Mutating a minibinder against a Flavobacterium YceI family protein

The target is a YceI family protein from Flavobacterium: MKKLLLFPLLFLALQTVAQKKITTTNGSITFEASVPVFEEVKAINTAVTCTITLENSELICKANMRAFVFKKELMQDHFNRYYIESDRYPQAHFTGIIEKFDLKNVPETPTSYQIKGKLKIHGRTKNISIIAVLQKTKMGIVLDSQFDLNTDDYGIVIPNVIIAKISKTVATQLHFVLN

The starting minibinder is: PPETEAERYFRLNLEAQRLVARFEREGRSDRALRRAATRLFRRILGPDAPERDIRDFLEHLYV

Backbone model:
Amino acid sequence: MKKLLLFPLLFLALQTVAQKKITTTNGSITFEASVPVFEEVKAINTAVTCTITLENSELICKANMRAFVFKKELMQDHFNRYYIESDRYPQAHFTGIIEKFDLKNVPETPTSYQIKGKLKIHGRTKNISIIAVLQKTKMGIVLDSQFDLNTDDYGIVIPNVIIAKISKTVATQLHFVLN
Amino acid sequence: PPETEAERYFRLNLEAQRLVARFEREGRSDRALRRAATRLFRRILGPDAPERDIRDFLEHLYV
């Protein structure tokens, strides 16, 4: 009789060590480097992997550069061969912290959070700080963000003879649904 | 006042875009387009431009 009380307490203790994460493998990144009067320079990647660790609010995102799709195949080939060099640098990687994020405090209304971390693109790592809007929905936690990146910060070279038609300021949009 | 290098590059790429559109309307060959684009390049940037610059320009005619 008295030995049976120890087993329920042990089972309860085992239940408290589980770490929770929310994830997506179909996150969306869109970027645009268009210059007015010239051909659109825009791509979308819908195979972005992102994880938020709920205990410490760590955000980790990975994007395969070859998964970015352009309207024109030639532009996509140039992106991979000449600009991002995807054979050598196949993946962009972000690791950071969502400040003031708490699983119990993710509102059902869109709410802004600061996200700070390290972004690696083209073999170069930079500290960045962005604002993301997070919202708890029945589909999961939705994360939306818009920010600019500069090609010079990541050692991405645009030949001078065509520099007029490709912007060094890259408008970037994120859309993730994590569950 | 003389055109800056940046202004020449802008004009080069704008005229190249117009040239491509015209040759496409006329059904002209890619070989004819590349010859005309090379003449355009040399007219705007001069006869002594490095071969790499001409190659990069021609590679990006369609973007």

All structures and binding effects here are computed predictions, not experimental findings.

The first trial is Glu59Leu, in the binder's third helix, and honestly, the prediction looks like a wash. Glutamate and leucine both lie against target Tyr82, so that contact seems not to need a charge. Binder Val63 also picks up target Lys165, to no evident benefit, and the starting sequence remains the working design.

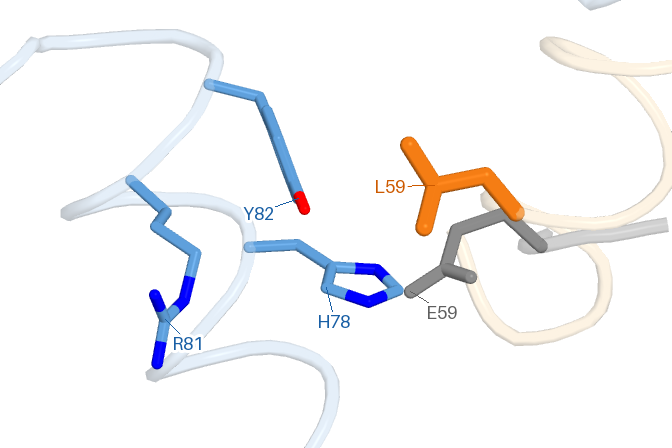
Glu59Leu beside target His78, Arg81 and Tyr82, with the old side chain gray, the new one orange and target residues blue. Each close-up shows one of several predicted models, with close polar atoms joined by dashes; only those that persist from model to model count as bonds in the text.

The Leu14Met variant, in helix 1, will presumably bind on par with the working design. Leucine touches target Phe38, and the longer, more flexible methionine reaches Val37 as well. The added contact brings no clear advantage, so leucine stays.

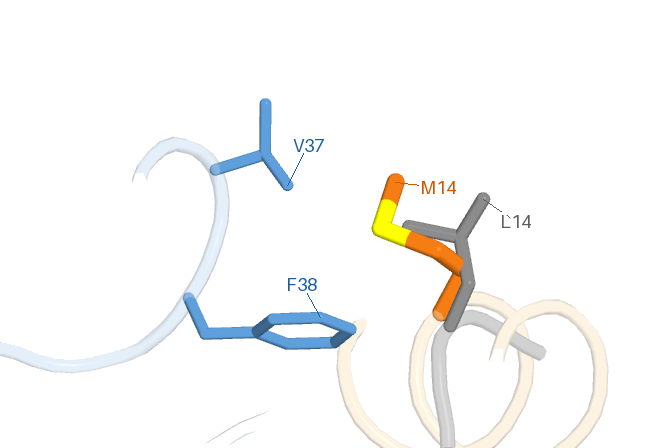
Leu14Met with target Val37 and Phe38.

Asp56Ile, in helix 3, is likely to benefit binding. Aspartate sits against target Pro159, while isoleucine covers both Pro159 and Val161. This nonpolar patch offers a carboxylate little in exchange for the water it sheds, so a hydrocarbon side chain is plausibly the better match. Ile56 enters the working design.

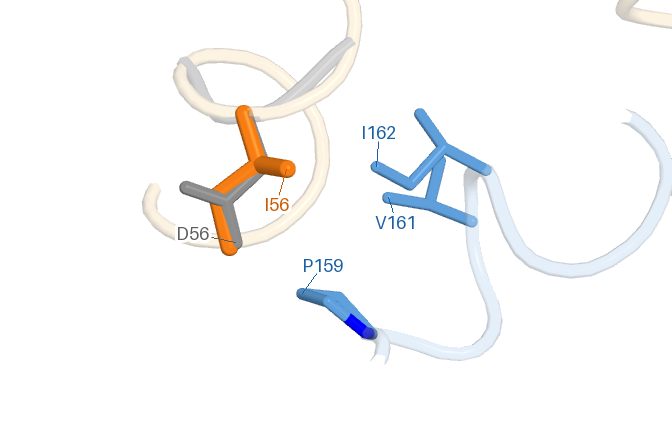
Asp56Ile with target Pro159, Val161 and Ile162.

As for Phe10Tyr, in helix 1, predicted binding is essentially unaffected. The ring keeps target Phe38 and Ala164 but lets go of Val37, and elsewhere binder Glu59 gains a hydrogen bond to target Tyr82. The site appears to accept the hydroxyl without profiting from it, and Phe10 is retained.

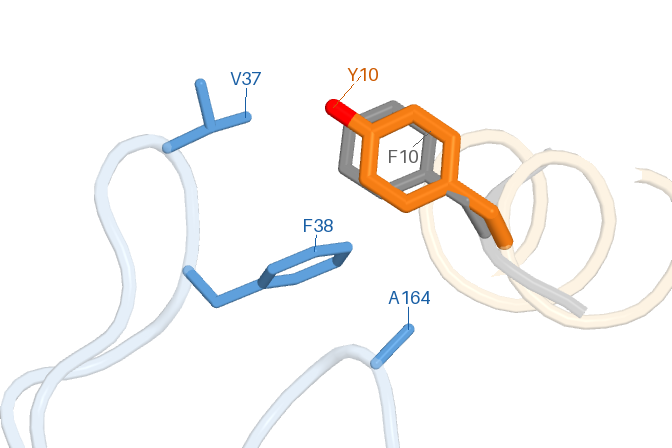
Phe10Tyr with target Val37, Phe38 and Ala164.

Following Gln17Asn, further along helix 1, the target is expected to be bound about as well as before. Glutamine hydrogen-bonds to the backbone of target Val37, whereas asparagine, a methylene shorter, only grazes Val37 and Phe38. I infer that this bond is worth little, perhaps because water can replace it. The mutation is not kept.

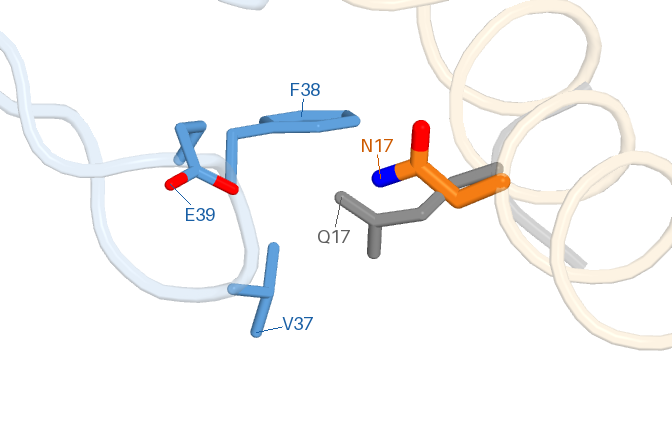
Gln17Asn with target Val37, Phe38 and Glu39.

Next is Ile56Leu, and the predicted verdict is a loss. Leucine holds on to target Pro159 but misses Val161, just as aspartate did. Since the two isomers are similarly greasy, shape seems to matter here, with isoleucine's beta branch probably helping it meet both residues. Ile56 stays.

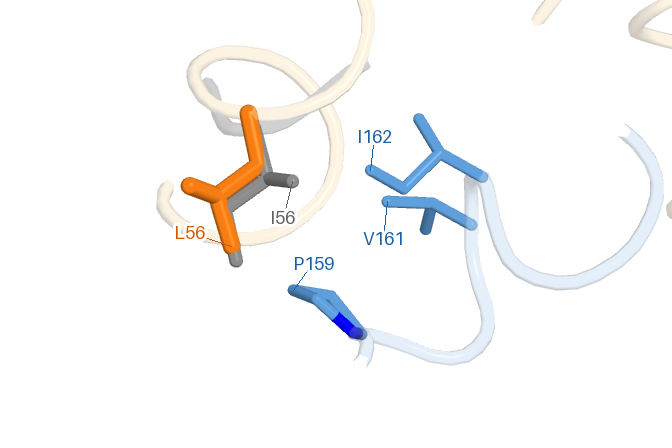
Ile56Leu with target Pro159, Val161 and Ile162.

The Gln17His mutant frankly looks like a draw in the model. Histidine trades the hydrogen bond to the target's Val37 backbone for contact with its Phe38. Meanwhile binder Ile56 reaches target Ile162, and binder Glu59 hydrogen-bonds to target Tyr82. With glutamine, asparagine and histidine faring alike, position 17 looks permissive, and it remains glutamine.

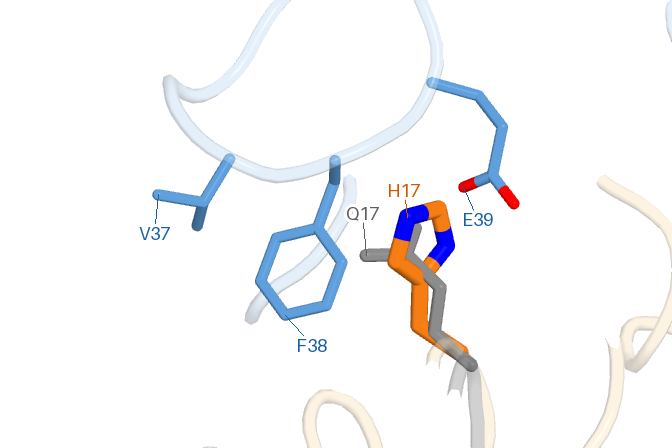
Gln17His with target Val37, Phe38 and Glu39.

The Phe57Asn variant, in helix 3, is predicted to bind far more weakly than the working design. Phenylalanine only brushes target Val161, and asparagine actually makes fuller contact with it. Binder Ile56 gains target Ile162, while binder Phe41 loses target Val161. These shifts hardly explain so large a drop. I suspect the ring helps hold the binder's helices together, which a small polar amide would do poorly. Phe57 is kept.

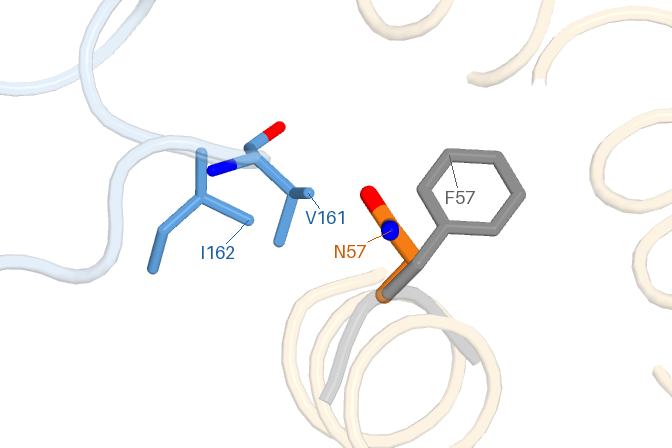
Phe57Asn with target Val161 and Ile162.

Phe10Tyr/Leu14Phe, a pair in helix 1, is likely neutral for binding. Tyr10 this time keeps the original contacts with target Val37, Phe38 and Ala164, and Phe14 meets target Phe38 as leucine did. The extra aromatic bulk finds no new partner, and neither mutation is carried forward.

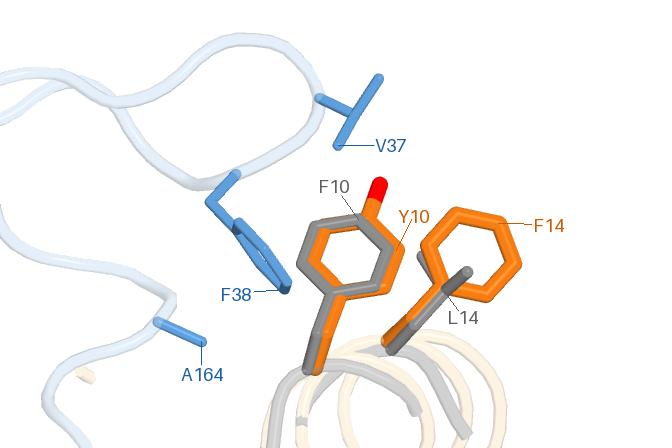
Phe10Tyr/Leu14Phe with target Val37, Phe38 and Ala164.

In the case of Phe41Leu, in helix 2, computed binding improves. Phenylalanine rests on target Val161, yet leucine has no persistent contact with the target. Binder Glu59 gains its hydrogen bond to target Tyr82, but that bond also appeared in neutral trials, so the contacts do not account for the gain. Perhaps the smaller residue lets the helices settle more comfortably. Leu41 joins the working design.

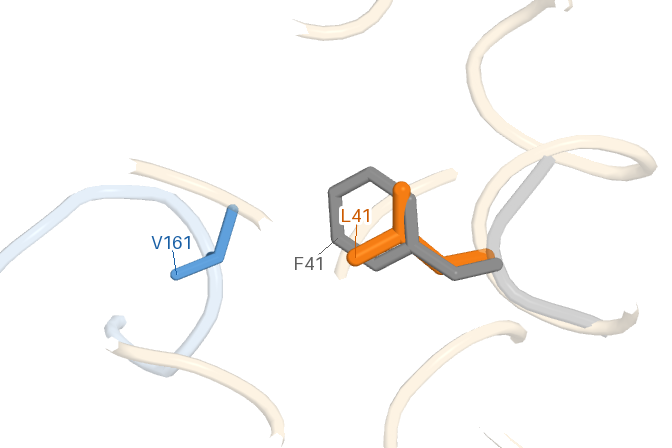
Phe41Leu with target Val161.

Following Tyr9Val/Glu59Leu, in helices 1 and 3, the target is expected to be bound better than by the working design. Tyr9 spreads over target Asn160, Val161 and Ile163, while valine touches only Val161. Leu59 stays against target Tyr82 but gives up the hydrogen bond. Compact nonpolar contacts may suit these surfaces better than larger or charged groups do. The earlier neutral result for Glu59Leu hints at a role for Val9, but it came in a different background, so the credit belongs to the pair. Both are carried forward.

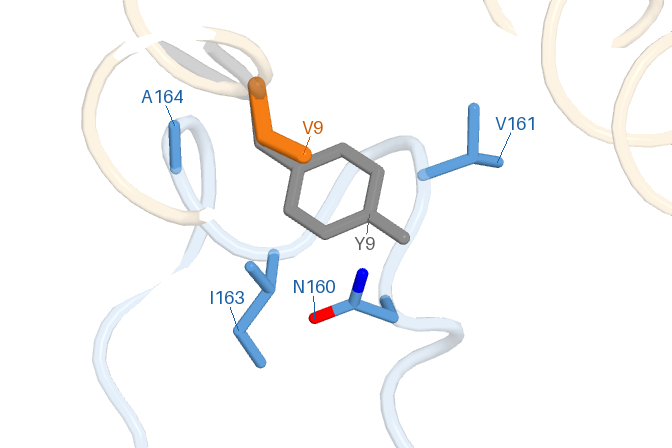
Tyr9Val with target Asn160, Val161, Ile163 and Ala164.

For Val9Tyr/Ile56Asn, the computed verdict is a loss. Tyrosine recovers target Asn160 and Ile163 alongside Val161, while Asn56 keeps target Pro159 and loses Val161. That fits the pattern at position 56, where aspartate and leucine also fall short of the valine, though the returning tyrosine may share the blame. The working design is unchanged.

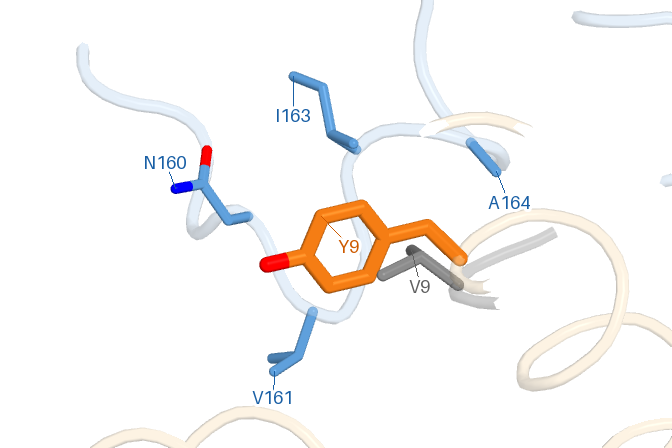
Val9Tyr with target Asn160, Val161, Ile163 and Ala164.

Honestly, the Leu45Ile mutant, in helix 2, looks no better or worse in the prediction. Leucine makes only glancing contact with target Val161, and isoleucine has no lasting contact with the target. The position seems peripheral enough to tolerate a conservative swap, and Leu45 stays.

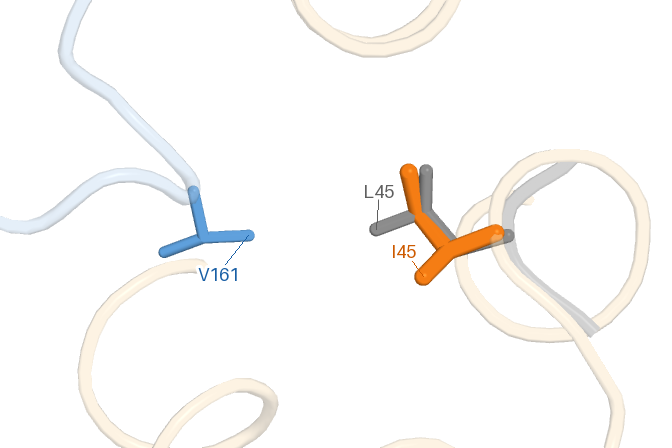
Leu45Ile with target Val161.

The Leu12Phe/Leu59Tyr variant, altered in helices 1 and 3, is expected to show much weaker binding than the working design. Leu12 scarcely reaches target Val161, whereas phenylalanine settles onto it, and binder Val9 loses its contact there. Tyr59 touches target His78 as well as Tyr82, and binder His60 now leans on target Tyr82 and Tyr83. Despite the added contacts, the larger rings may distort the fit, although this trial cannot say which is responsible. Both are dropped.

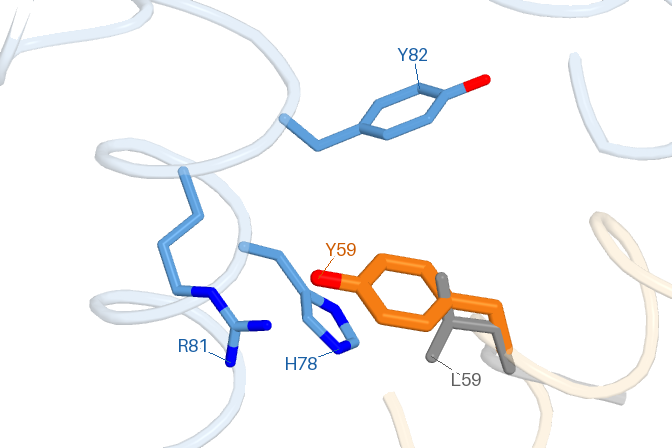
Leu59Tyr with target His78, Arg81 and Tyr82.

Leu12Arg is likely to be severely detrimental to binding. Leucine's faint contact with target Val161 disappears, and arginine finds no stable partner on the target. Elsewhere binder Gln17 gains target Phe38, binder His60 presses against target Tyr83, and binder Val63 loses target Leu74. None of this readily explains the size of the loss. Leucine may support the binder's own fold, or a charge may be unwelcome beside this nonpolar patch. Leu12 is retained.

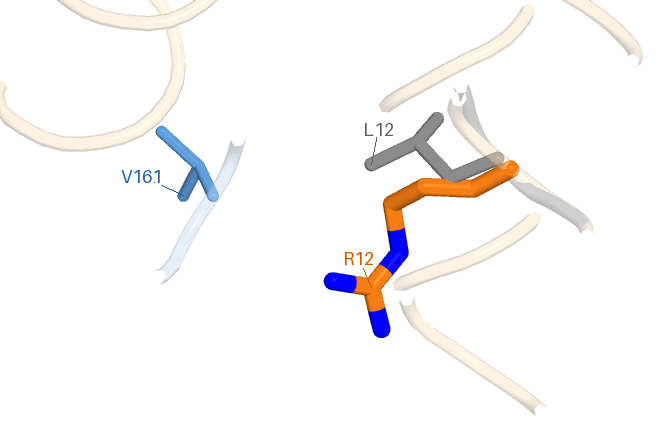
Leu12Arg with target Val161.

With Ile56Asp/Leu59Glu, which restores two starting acids in helix 3, predicted binding suffers. Asp56 keeps target Pro159 but loses Val161. Glu59 still lies against target Tyr82 and hydrogen-bonds to both it and target His78. Given the earlier single mutations, position 56 is the likelier cause, and the new bonds evidently do not compensate. Neither acid is taken back.

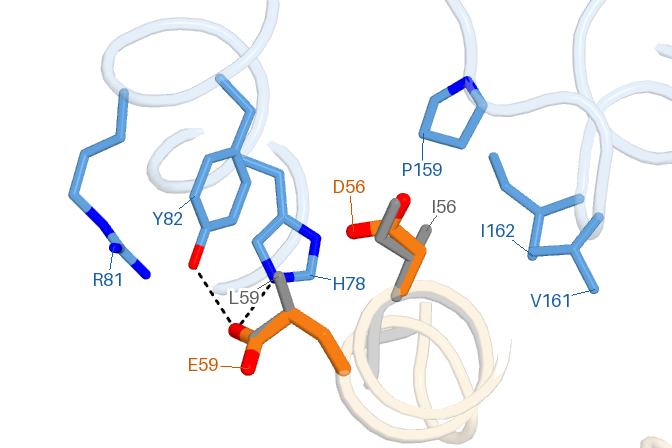
Ile56Asp/Leu59Glu with target His78, Arg81, Tyr82, Pro159, Val161 and Ile162.

After His60Asp, also in helix 3, the model has the target bound less well than by the working design. Both side chains touch target Ile162, and a backbone hydrogen bond with target Lys165 persists. Aspartate loses histidine's hydrogen bond to target Tyr83 and forms a salt bridge with Lys165, while binder Val63 adds contact with target His78. The ion pair probably cannot repay the lost bond and the cost of partly burying a carboxylate. His60 stays.

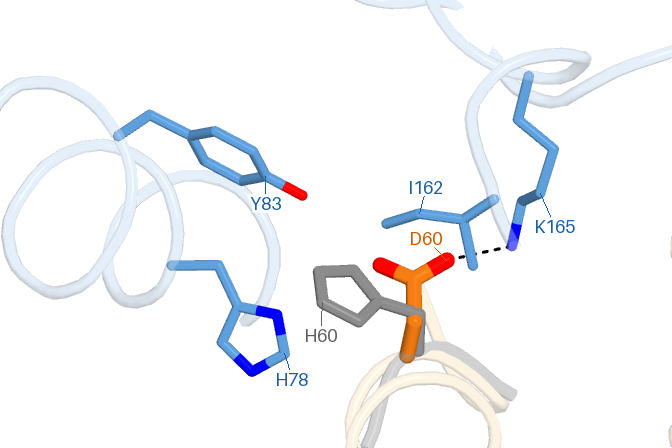
His60Asp with target His78, Tyr83, Ile162 and Lys165.

The best design overall carries Tyr9Val/Phe41Leu/Asp56Ile/Glu59Leu. It is predicted to bind far better than the starting design, and its interface is modelled with confidence.

Its sequence is: PPETEAERVFRLNLEAQRLVARFEREGRSDRALRRAATRLLRRILGPDAPERDIRIFLLHLYV

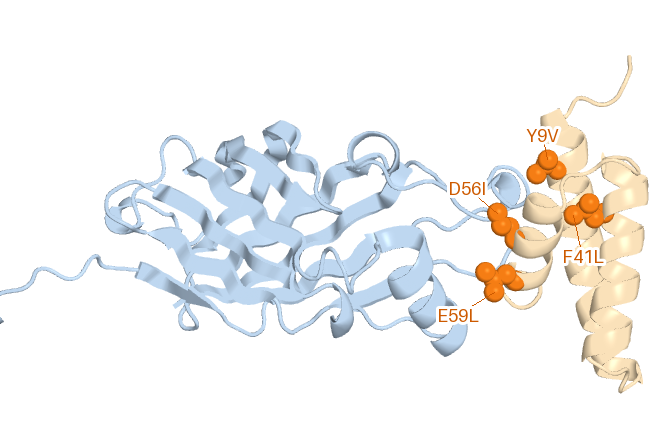
The whole final complex, with the target pale blue, the binder pale orange and the side chains that differ from the start as orange spheres.

What the predictions favor is a close nonpolar fit around the target loop bearing Pro159 and Val161. Binder Val9, Asp53, Ile56 and Phe57 gather around that valine, and binder Asn13 hydrogen-bonds to its backbone. The clearest preference is for isoleucine at 56, which spans proline and valine where leucine, aspartate and asparagine do not. Valine at 9 and leucine at 59, the latter against target Tyr82, are favored as a pair, and leucine is preferred to phenylalanine at 41.

Target Val37 and Phe38 are met by an aromatic ring at binder position 10, either phenylalanine or tyrosine, and nearby positions 14 and 17 tolerate the alternatives tried. At 60, histidine bonded to target Tyr83 is favored over an acid. Binder Val63 rests against target Glu39, Lys72, Leu74 and Met75, but like binder Asn13 and Asp53 it is never varied, so its requirements are untested.

The predictions argue against polar residues at 56, asparagine at 57, arginine at 12, and aromatic rings at 12 and 59 together. They favor keeping Leu12 and Phe57, however modest their direct contacts look, and they give no reason to expect tighter binding from an extra contact or hydrogen bond alone.